# Tuning a minibinder against the regulator AphA

The starting design is a 67-residue minibinder made of two helices joined by a loop. Its target is AphA, a PadR family transcriptional regulator from Pseudonocardiaceae. Every structure and binding effect described here comes from computation, not measurement.

Target sequence: MLALLREESRHGFAIAALTAADGPLGQVWRIPRPLIYRALSRLEPAGLIEPLAVESGAGPQRTVYALTDSGREAVDEWLRQPSEHVRQLRSDLLMKLALLDRRGLDPRGLLRDQRAVLEPIVAALAADRKRQEDFDAVLLAWRHTNAGAALQFVDDLLAEASGGAGGQCHVDRPARRRSQDGG

Starting binder: SPEAEAMEAELEEYYAELAEYIEQIRDEYAEDPPEDAEEELAEEIRLSEEGFNEFKEKYLRRIERAR

Computed backbone of the complex, before any changes:
């Protein structure tokens, strides 16, 4: 929410359009307009946004919001924070990556920090998997596999950001660190 | 009033948007279920519905004033 205001001052209605199903961010994560409007009503008293104008016309009134200095700081801090959980990658990490891309900002700092969060999660699941038996081991194998895929995704993006555009594959892609035997 | 009728039609769009959002959450949990996925999913849906209902209650009062 705040990150969209960082790009430029926007109407609440225009912010909703950006996250609509057919908007620029709709392929990443769609947010209902009522929840956006509710968030704006909470962010203003918190001192993170301020109204610039209320536009009147033939249709409903629209408020234009801008970030305060505190709002800008909060957005920049938020964009640097990795997701704490694997399930948040779409609603949090992918959204942050999309917002960094729209601003032309380097994602590598975020990606390295995200990797550092995912590595111990994958390691803990691998260790727990070895200690469990029966169906509990199957469930942990499922979770370990999904966490490993998230880590692989981050590593692939880091390699792309460091290596440049496609067409760099002139040889079989170098394996990220040797995978463990068997899955 | 025409104003109130337009707001009522917009409210139906808001419900459709919430339903789509809840399906996004369900899909996210299906792709990466946590250990207690049922409880976490239900709580996230409840919080989303609670936020929507907070907006809706205020919006309904605005509709009444437009009548």
């Amino acid at each position: 929410m705040l990150a969209l205001l960082r790009e430029e001052s926007r109407h609440g209605f225009a912010i909703a359009a950006l996250t609509a199903a057919d908007g620029p961010l709709g392929q990443v994560w769609r947010i209902p307009r009522p929840l956006i409007y509710r968030a704006l009503s909470r962010l203003e008293p918190a001192g993170l946004i301020e109204p610039l104008a209320v536009e009147s016309g033939a249709g409903p009134q629209r408020t234009v919001y801008a970030l305060t200095d505190s709002g800008r700081e909060a957005v920049d801090e938020w964009l640097r924070q990795p997701s704490e959980h694997v399930r948040q990658l779409r609603s949090d990490l992918l959204m942050k990556l999309a917002l960094l891309d729209r601003r032309g900002l380097d994602p590598r700092g975020l990606l390295r920090d995200q990797r550092a969060v995912l590595e111990p999660i994958v390691a803990a699941l691998a260790a727990d998997r070895k200690r469990q038996e029966d169906f509990d081991a199957v469930l942990l194998a499922w979770r370990h596999t999904n966490a490993g895929a998230a880590l692989q995704f981050v590593d692939d993006l880091l390699a792309e950001a460091s290596g440049g555009a496609g067409g760099q594959c002139h040889v079989d892609r170098p394996a990220r660190r040797r995978s463990q035997d068997g899955g | 009033s025409p104003e109130a009728e337009a707001m009522e039609a917009e409210l139906e769009e808001y419900y459709a948007e919430l339903a789509e959002y809840i399906e996004q959450i369900r899909d996210e949990y299906a792709e990466d279920p946590p250990e207690d996925a049922e409880e976490e999913l239900a709580e996230e849906i409840r919080l989303s519905e609670e936020g929507f209902n907070e907006f809706k209650e205020k919006y309904l009062r605005r509709i009444e004033r437009a009548r």

Helix 1 runs along an arginine-rich surface. Binder E10, E13 and E17 form salt bridges with target R33, while binder Y21 nestles among target W29, I31, P32 and L35. The end of this helix and the loop gather around target R87. On helix 2, binder F52 and F55 cover target P34, and binder E54 pairs with target R38 and R42.

Each variant is built on the incumbent, the best design so far, and compared with it. Residues belong to the binder unless labelled as the target's.

## Q24R

Q24, on helix 1, rests against target W29 and R30 and hydrogen-bonds to the latter's backbone. With arginine here, predicted affinity is lower, and no reliable pose emerges. The longer, positive side chain probably gives up that hydrogen bond and is repelled by the target's arginines.

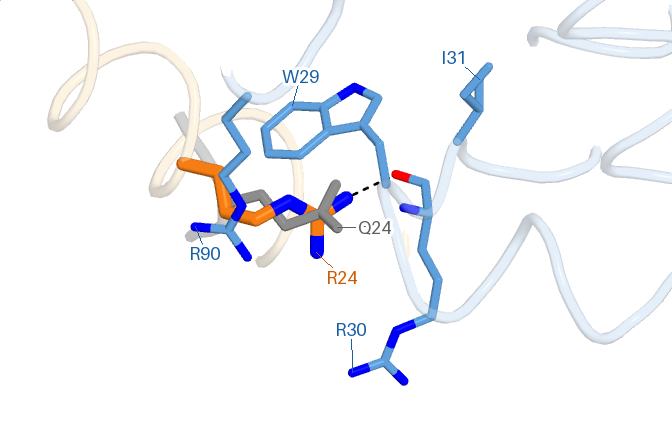
Q24R beside target W29, R30, I31 and R90, with the old side chain gray, the new one orange and target residues blue. Here and below, any dashes link polar atoms that lie close in one sampled model; only those that persist from model to model count as bonds in the text.

## L18V, E20R and E35V

On helix 1, L18 grazes target P32 and E20 forms a salt bridge with target R30. E35, in the loop, has no lasting contact. This variant ranks worse and cannot be placed with confidence. Turning an attractive charge pair into a repulsive one is a plausible cause, though E20R is not tested alone.

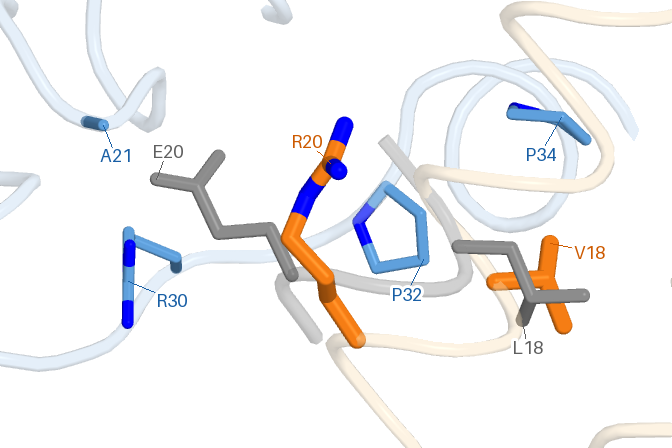
L18V and E20R with target A21, R30, P32 and P34.

## Y14F, E28Q and E35P

Y14 lies against target R33 and P34. E28, late in helix 1, contacts target W29 and R87 and hydrogen-bonds to target S91, while E35 is unengaged. Together the substitutions are predicted to boost binding, and the variant becomes the incumbent.

F14 keeps the same packing without a hydroxyl. Q28 still bonds to target S91 but exchanges that residue's backbone for the backbone of target R87. P35 brushes target R143, which gains a hydrogen bond from binder P33's backbone. An amide can donate as well as accept hydrogen bonds, which may suit this target loop, but the credit is shared.

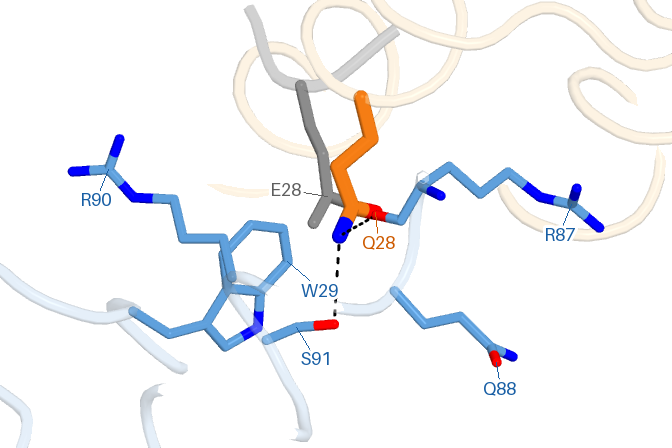
E28Q among target W29, R87, Q88, R90 and S91.

## E13Y, Q28W and R62N

E13 pairs with target R33, Q28 bonds to target R87 and S91, and R62 on helix 2 just reaches target Q61. Predicted affinity is far lower, with no dependable pose. Tryptophan may be too bulky for the glutamine's site, and tyrosine removes a complementary charge.

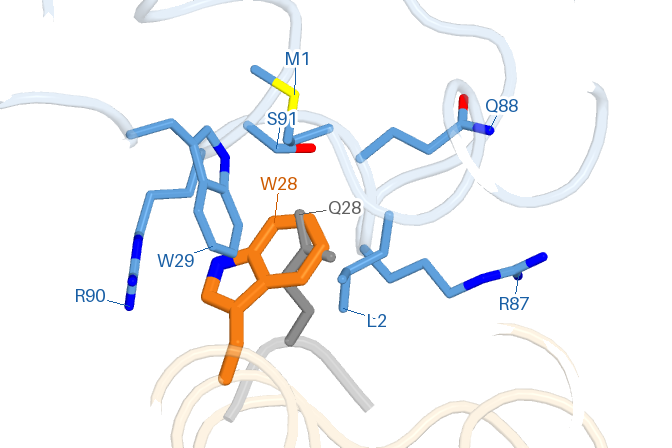
Q28W with nearby target residues, including W29, R87, Q88, R90 and S91.

## F14Y, Q28E, G51V and R62E

F14, against target R33 and P34, and Q28, bonded to target R87 and S91, revert to their starting identities. On helix 2, G51 makes glancing contact with target L35 and R38, as R62 does with target Q61. The result is a poorer predicted binder.

V51 does pack against target L35 and R38, but E28 returns to its old bonding pattern, P33 loses its bond to target R143, and E54 loses target R42. The reversions may outweigh any benefit from valine.

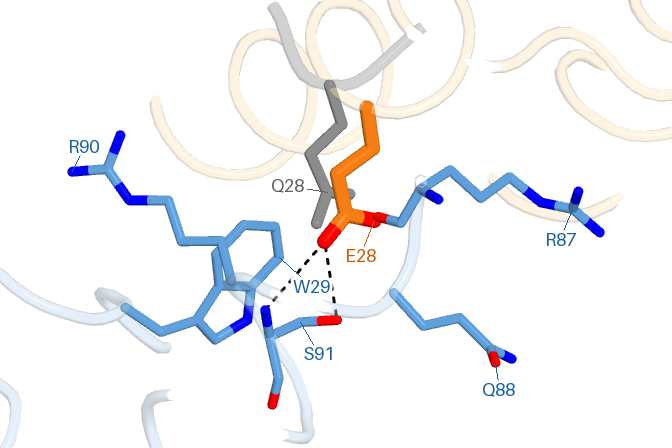
Q28E among target W29, R87, Q88, R90 and S91.

## P33D, P34L and F55M

The binder's loop prolines P33 and P34 touch target R143 and R87, respectively, and F55 sits on target P34 and Y37. Predicted affinity is about the same, so the incumbent stays.

D33 makes little contact, but L34 takes up packing against target R143. M55 retains target P34 and trades target Y37 for R38. These gains and losses seem to cancel.

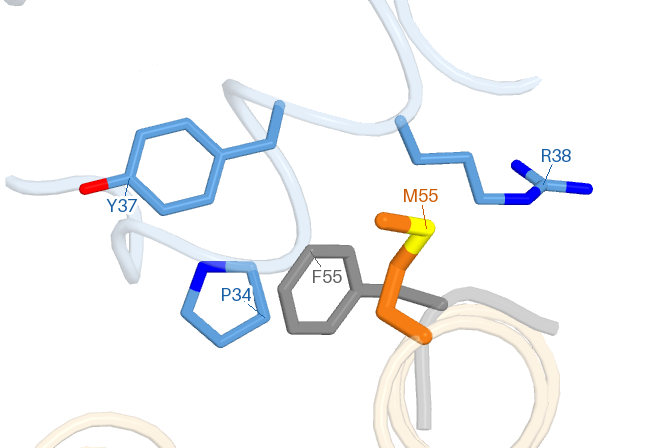
F55M beside target P34, Y37 and R38.

## D32Y, G51W and F55L

In the loop, D32 contacts target V86 and R87, bonding to the latter's backbone. G51 lies near target L35 and R38, and F55 covers target P34 and Y37. This set is predicted to diminish binding sharply and leaves the pose uncertain. Large rings in place of small residues could crowd the interface.

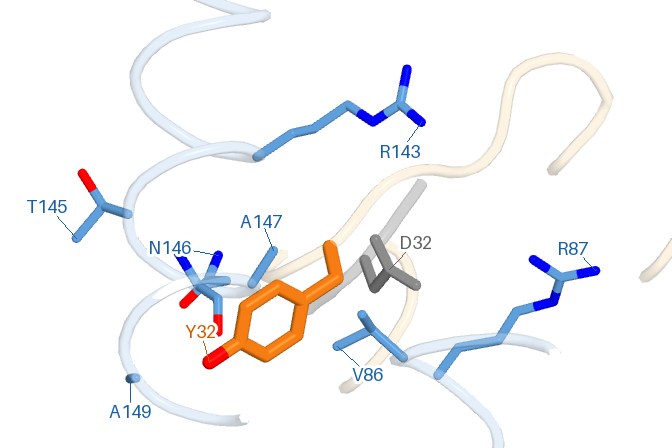
D32Y, with the variant laid onto the earlier design's pose, near target V86, R87, R143 and N146.

## E10Q, F14I, S48T and K58Q

E10 pairs with target R33, and F14 lies over target R33 and P34. On helix 2, S48 and K58 only skim target L35 and S41, respectively. The variant ranks far worse, without a trustworthy pose. Removing both a charge and a flat ring around target R33 may loosen this end of helix 1.

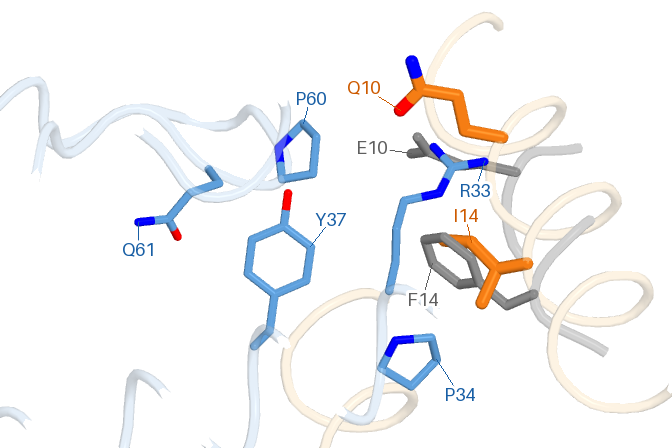
F14I and E10Q with target R33, P34, Y37, P60 and Q61.

## A30Q, F52Y, E54H and F55Y

A30 grazes target W142. F52 and F55 cover target P34, F55 also meets target Y37, and E54 bridges to target R38 and R42. This is a much poorer predicted binder.

Q30, Y52 and H54 hold no stable contacts. Y55 keeps target Y37 and bonds to target Q61 but leaves target P34. The salt bridges from binder E10 and E40 also disappear. A new hydrogen bond apparently cannot repay the lost nonpolar packing and charge pairing.

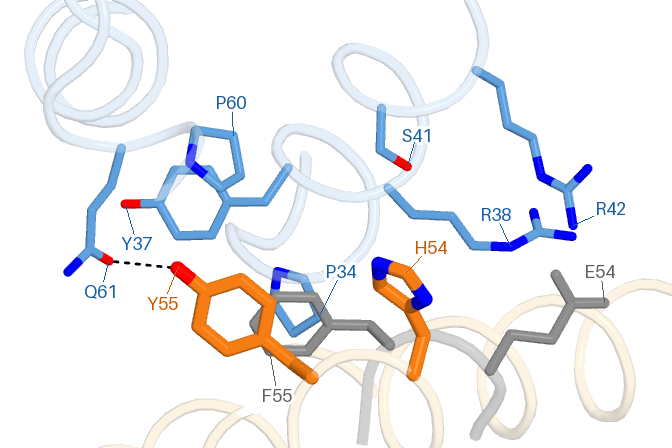
F55Y and E54H with target residues including P34, Y37, R38, R42 and Q61.

## F14T, Q24M and S48Y

F14 rests on target R33 and P34, Q24 bonds to the backbone of target R30, and S48 lightly touches target L35. Predicted affinity is much lower, and no convincing placement is found. Threonine offers less packing surface, methionine lacks glutamine's hydrogen-bonding amide, and tyrosine may not fit at 48. Any of these could contribute.

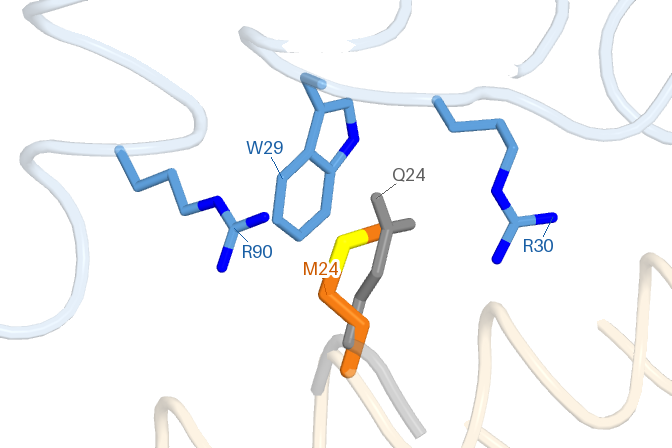
Q24M beside target W29, R30 and R90.

## G51E

Lacking a side chain, G51 scarcely reaches target L35 and R38. Glutamate here is predicted to boost binding and is carried forward.

E51 packs against target L35 and forms salt bridges with target R38 and R42. The gain survives the loss of E54's bridge to target R42 and P33's bond to target R143, and K58's approach to the like charge of target R38. This lone substitution earns the credit, probably by filling a gap with a complementary charge.

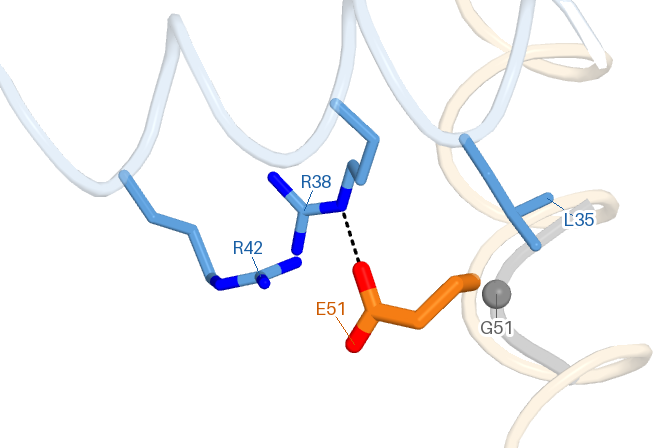
G51E with target L35, R38 and R42.

## E31L, P34E and E40A

E31, at the end of helix 1, brushes target W142 and N146. Binder P34 leans on target R87, with which E40 on helix 2 forms a salt bridge. The variant ranks better and takes over as incumbent.

L31 makes only faint contact, E34 hydrogen-bonds to target H85, and A40 packs against target R87. I25 now meets target W29, and Q28 adds target Q88 and a bond to target R90's backbone, although D32 leaves target V86. Closer seating of helix 1 may more than offset the lost salt bridge.

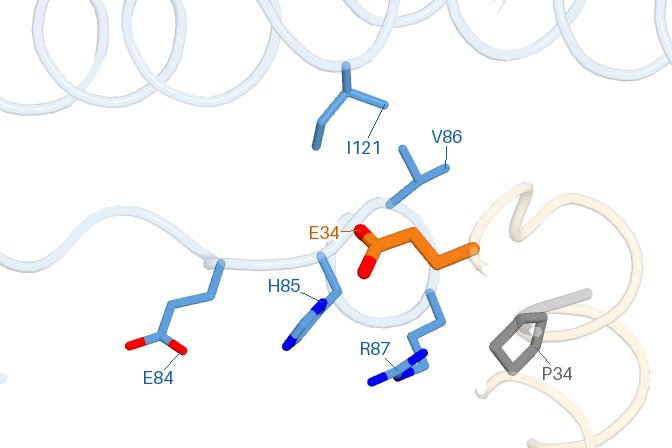
P34E near target E84, H85, V86, R87 and I121.

## E10L, Y15R and D27E

On helix 1, E10 pairs with target R33, while Y15 and D27 have no persistent partners. Predicted binding is essentially unchanged, and the substitutions are not kept. E27 gains a salt bridge to target R90, but L10 cannot form one, and E20 loses target R30. The trade appears even.

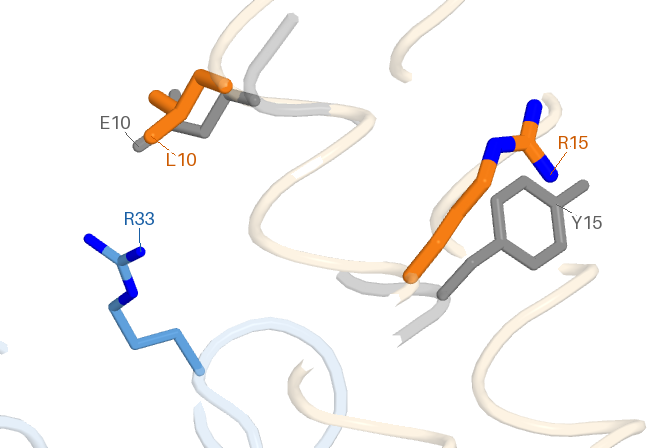
E10L and Y15R with target R33.

## F14Y, E20Y, Y21L and L31K

F14 contacts target R33 and P34, E20 pairs with target R30, and Y21 spans target W29, I31, P32 and L35. L31 skims target V86 and N146. The variant ranks far worse, and its pose is unresolved. Leucine probably cannot cover the tyrosine's broad patch, while losing an acid and adding lysine would ill suit this positive surface.

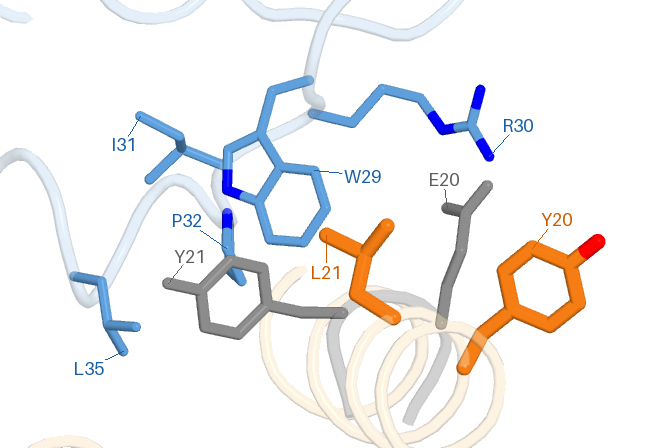
Y21L and E20Y, with the variant laid onto the earlier design's pose, beside target W29, R30, I31, P32 and L35.

## E34A, A37S, L47G and S48A

E34 bonds to target H85. On helix 2, A37 and S48 graze target R87 and L35, respectively, and L47 is unengaged. Predicted affinity is higher, and all four substitutions are kept.

The new residues make little or no contact, so their own interactions do not explain the gain. Nearby, A30's backbone bonds to target W142, and D32 leaves target R87 to pack against target V86 and pair with target R143. A resettled loop may be responsible.

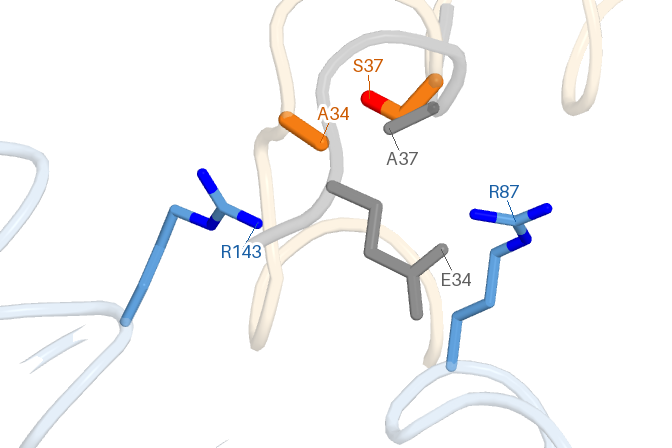
E34A and A37S, with the old binder laid onto the new pose, near target R87 and R143.

## The resulting design

This incumbent is the best design overall, ranking far better than the start and having a confidently predicted interface. It carries Y14F, E28Q, E31L, P34A, E35P, A37S, E40A, L47G, S48A and G51E.

Final binder: SPEAEAMEAELEEFYAELAEYIEQIRDQYALDPAPDSEEALAEEIRGAEEEFNEFKEKYLRRIERAR

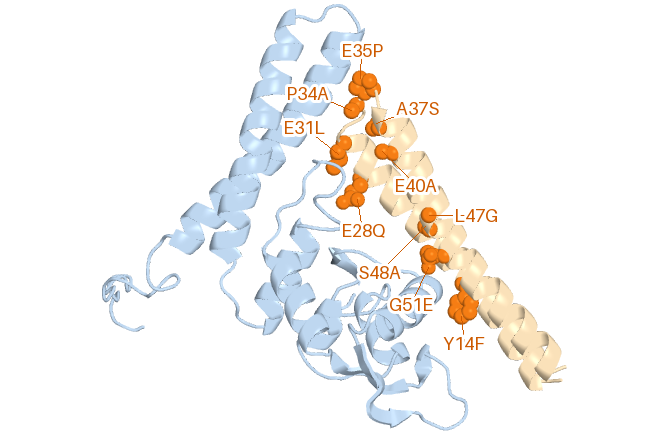
The whole final complex, with the target pale blue, the binder pale orange and side chains that differ from the start as orange spheres.

## What this target wants from a binder

The predictions favor acids facing the target's arginines: E10, E13 and E17 at target R33, E20 at target R30, D32 at target R143, and E51 at target R38 and R42. E51 has the cleanest support, and some salt bridges can be traded, as the variants containing E40A and E10L suggest.

Between these charges, the favored designs use aromatic packing, with Y21 on the patch around target W29 and I31, and F14, F52 and F55 around target P34. Methionine may be tolerated at 55. Glutamines at 24 and 28 bond to the backbone of target loops, while Y29 engages target R87 and residues 30 to 33 meet target W142, R143 and N146.

The predictions disfavor arginine at 24. With less certainty, because the substitutions come in groups, they also argue against a positive charge at 20, losing the rings at 14 or 21, adding hydroxyls at 52 and 55, and placing bulky aromatics at 28, 32, 48 or 51.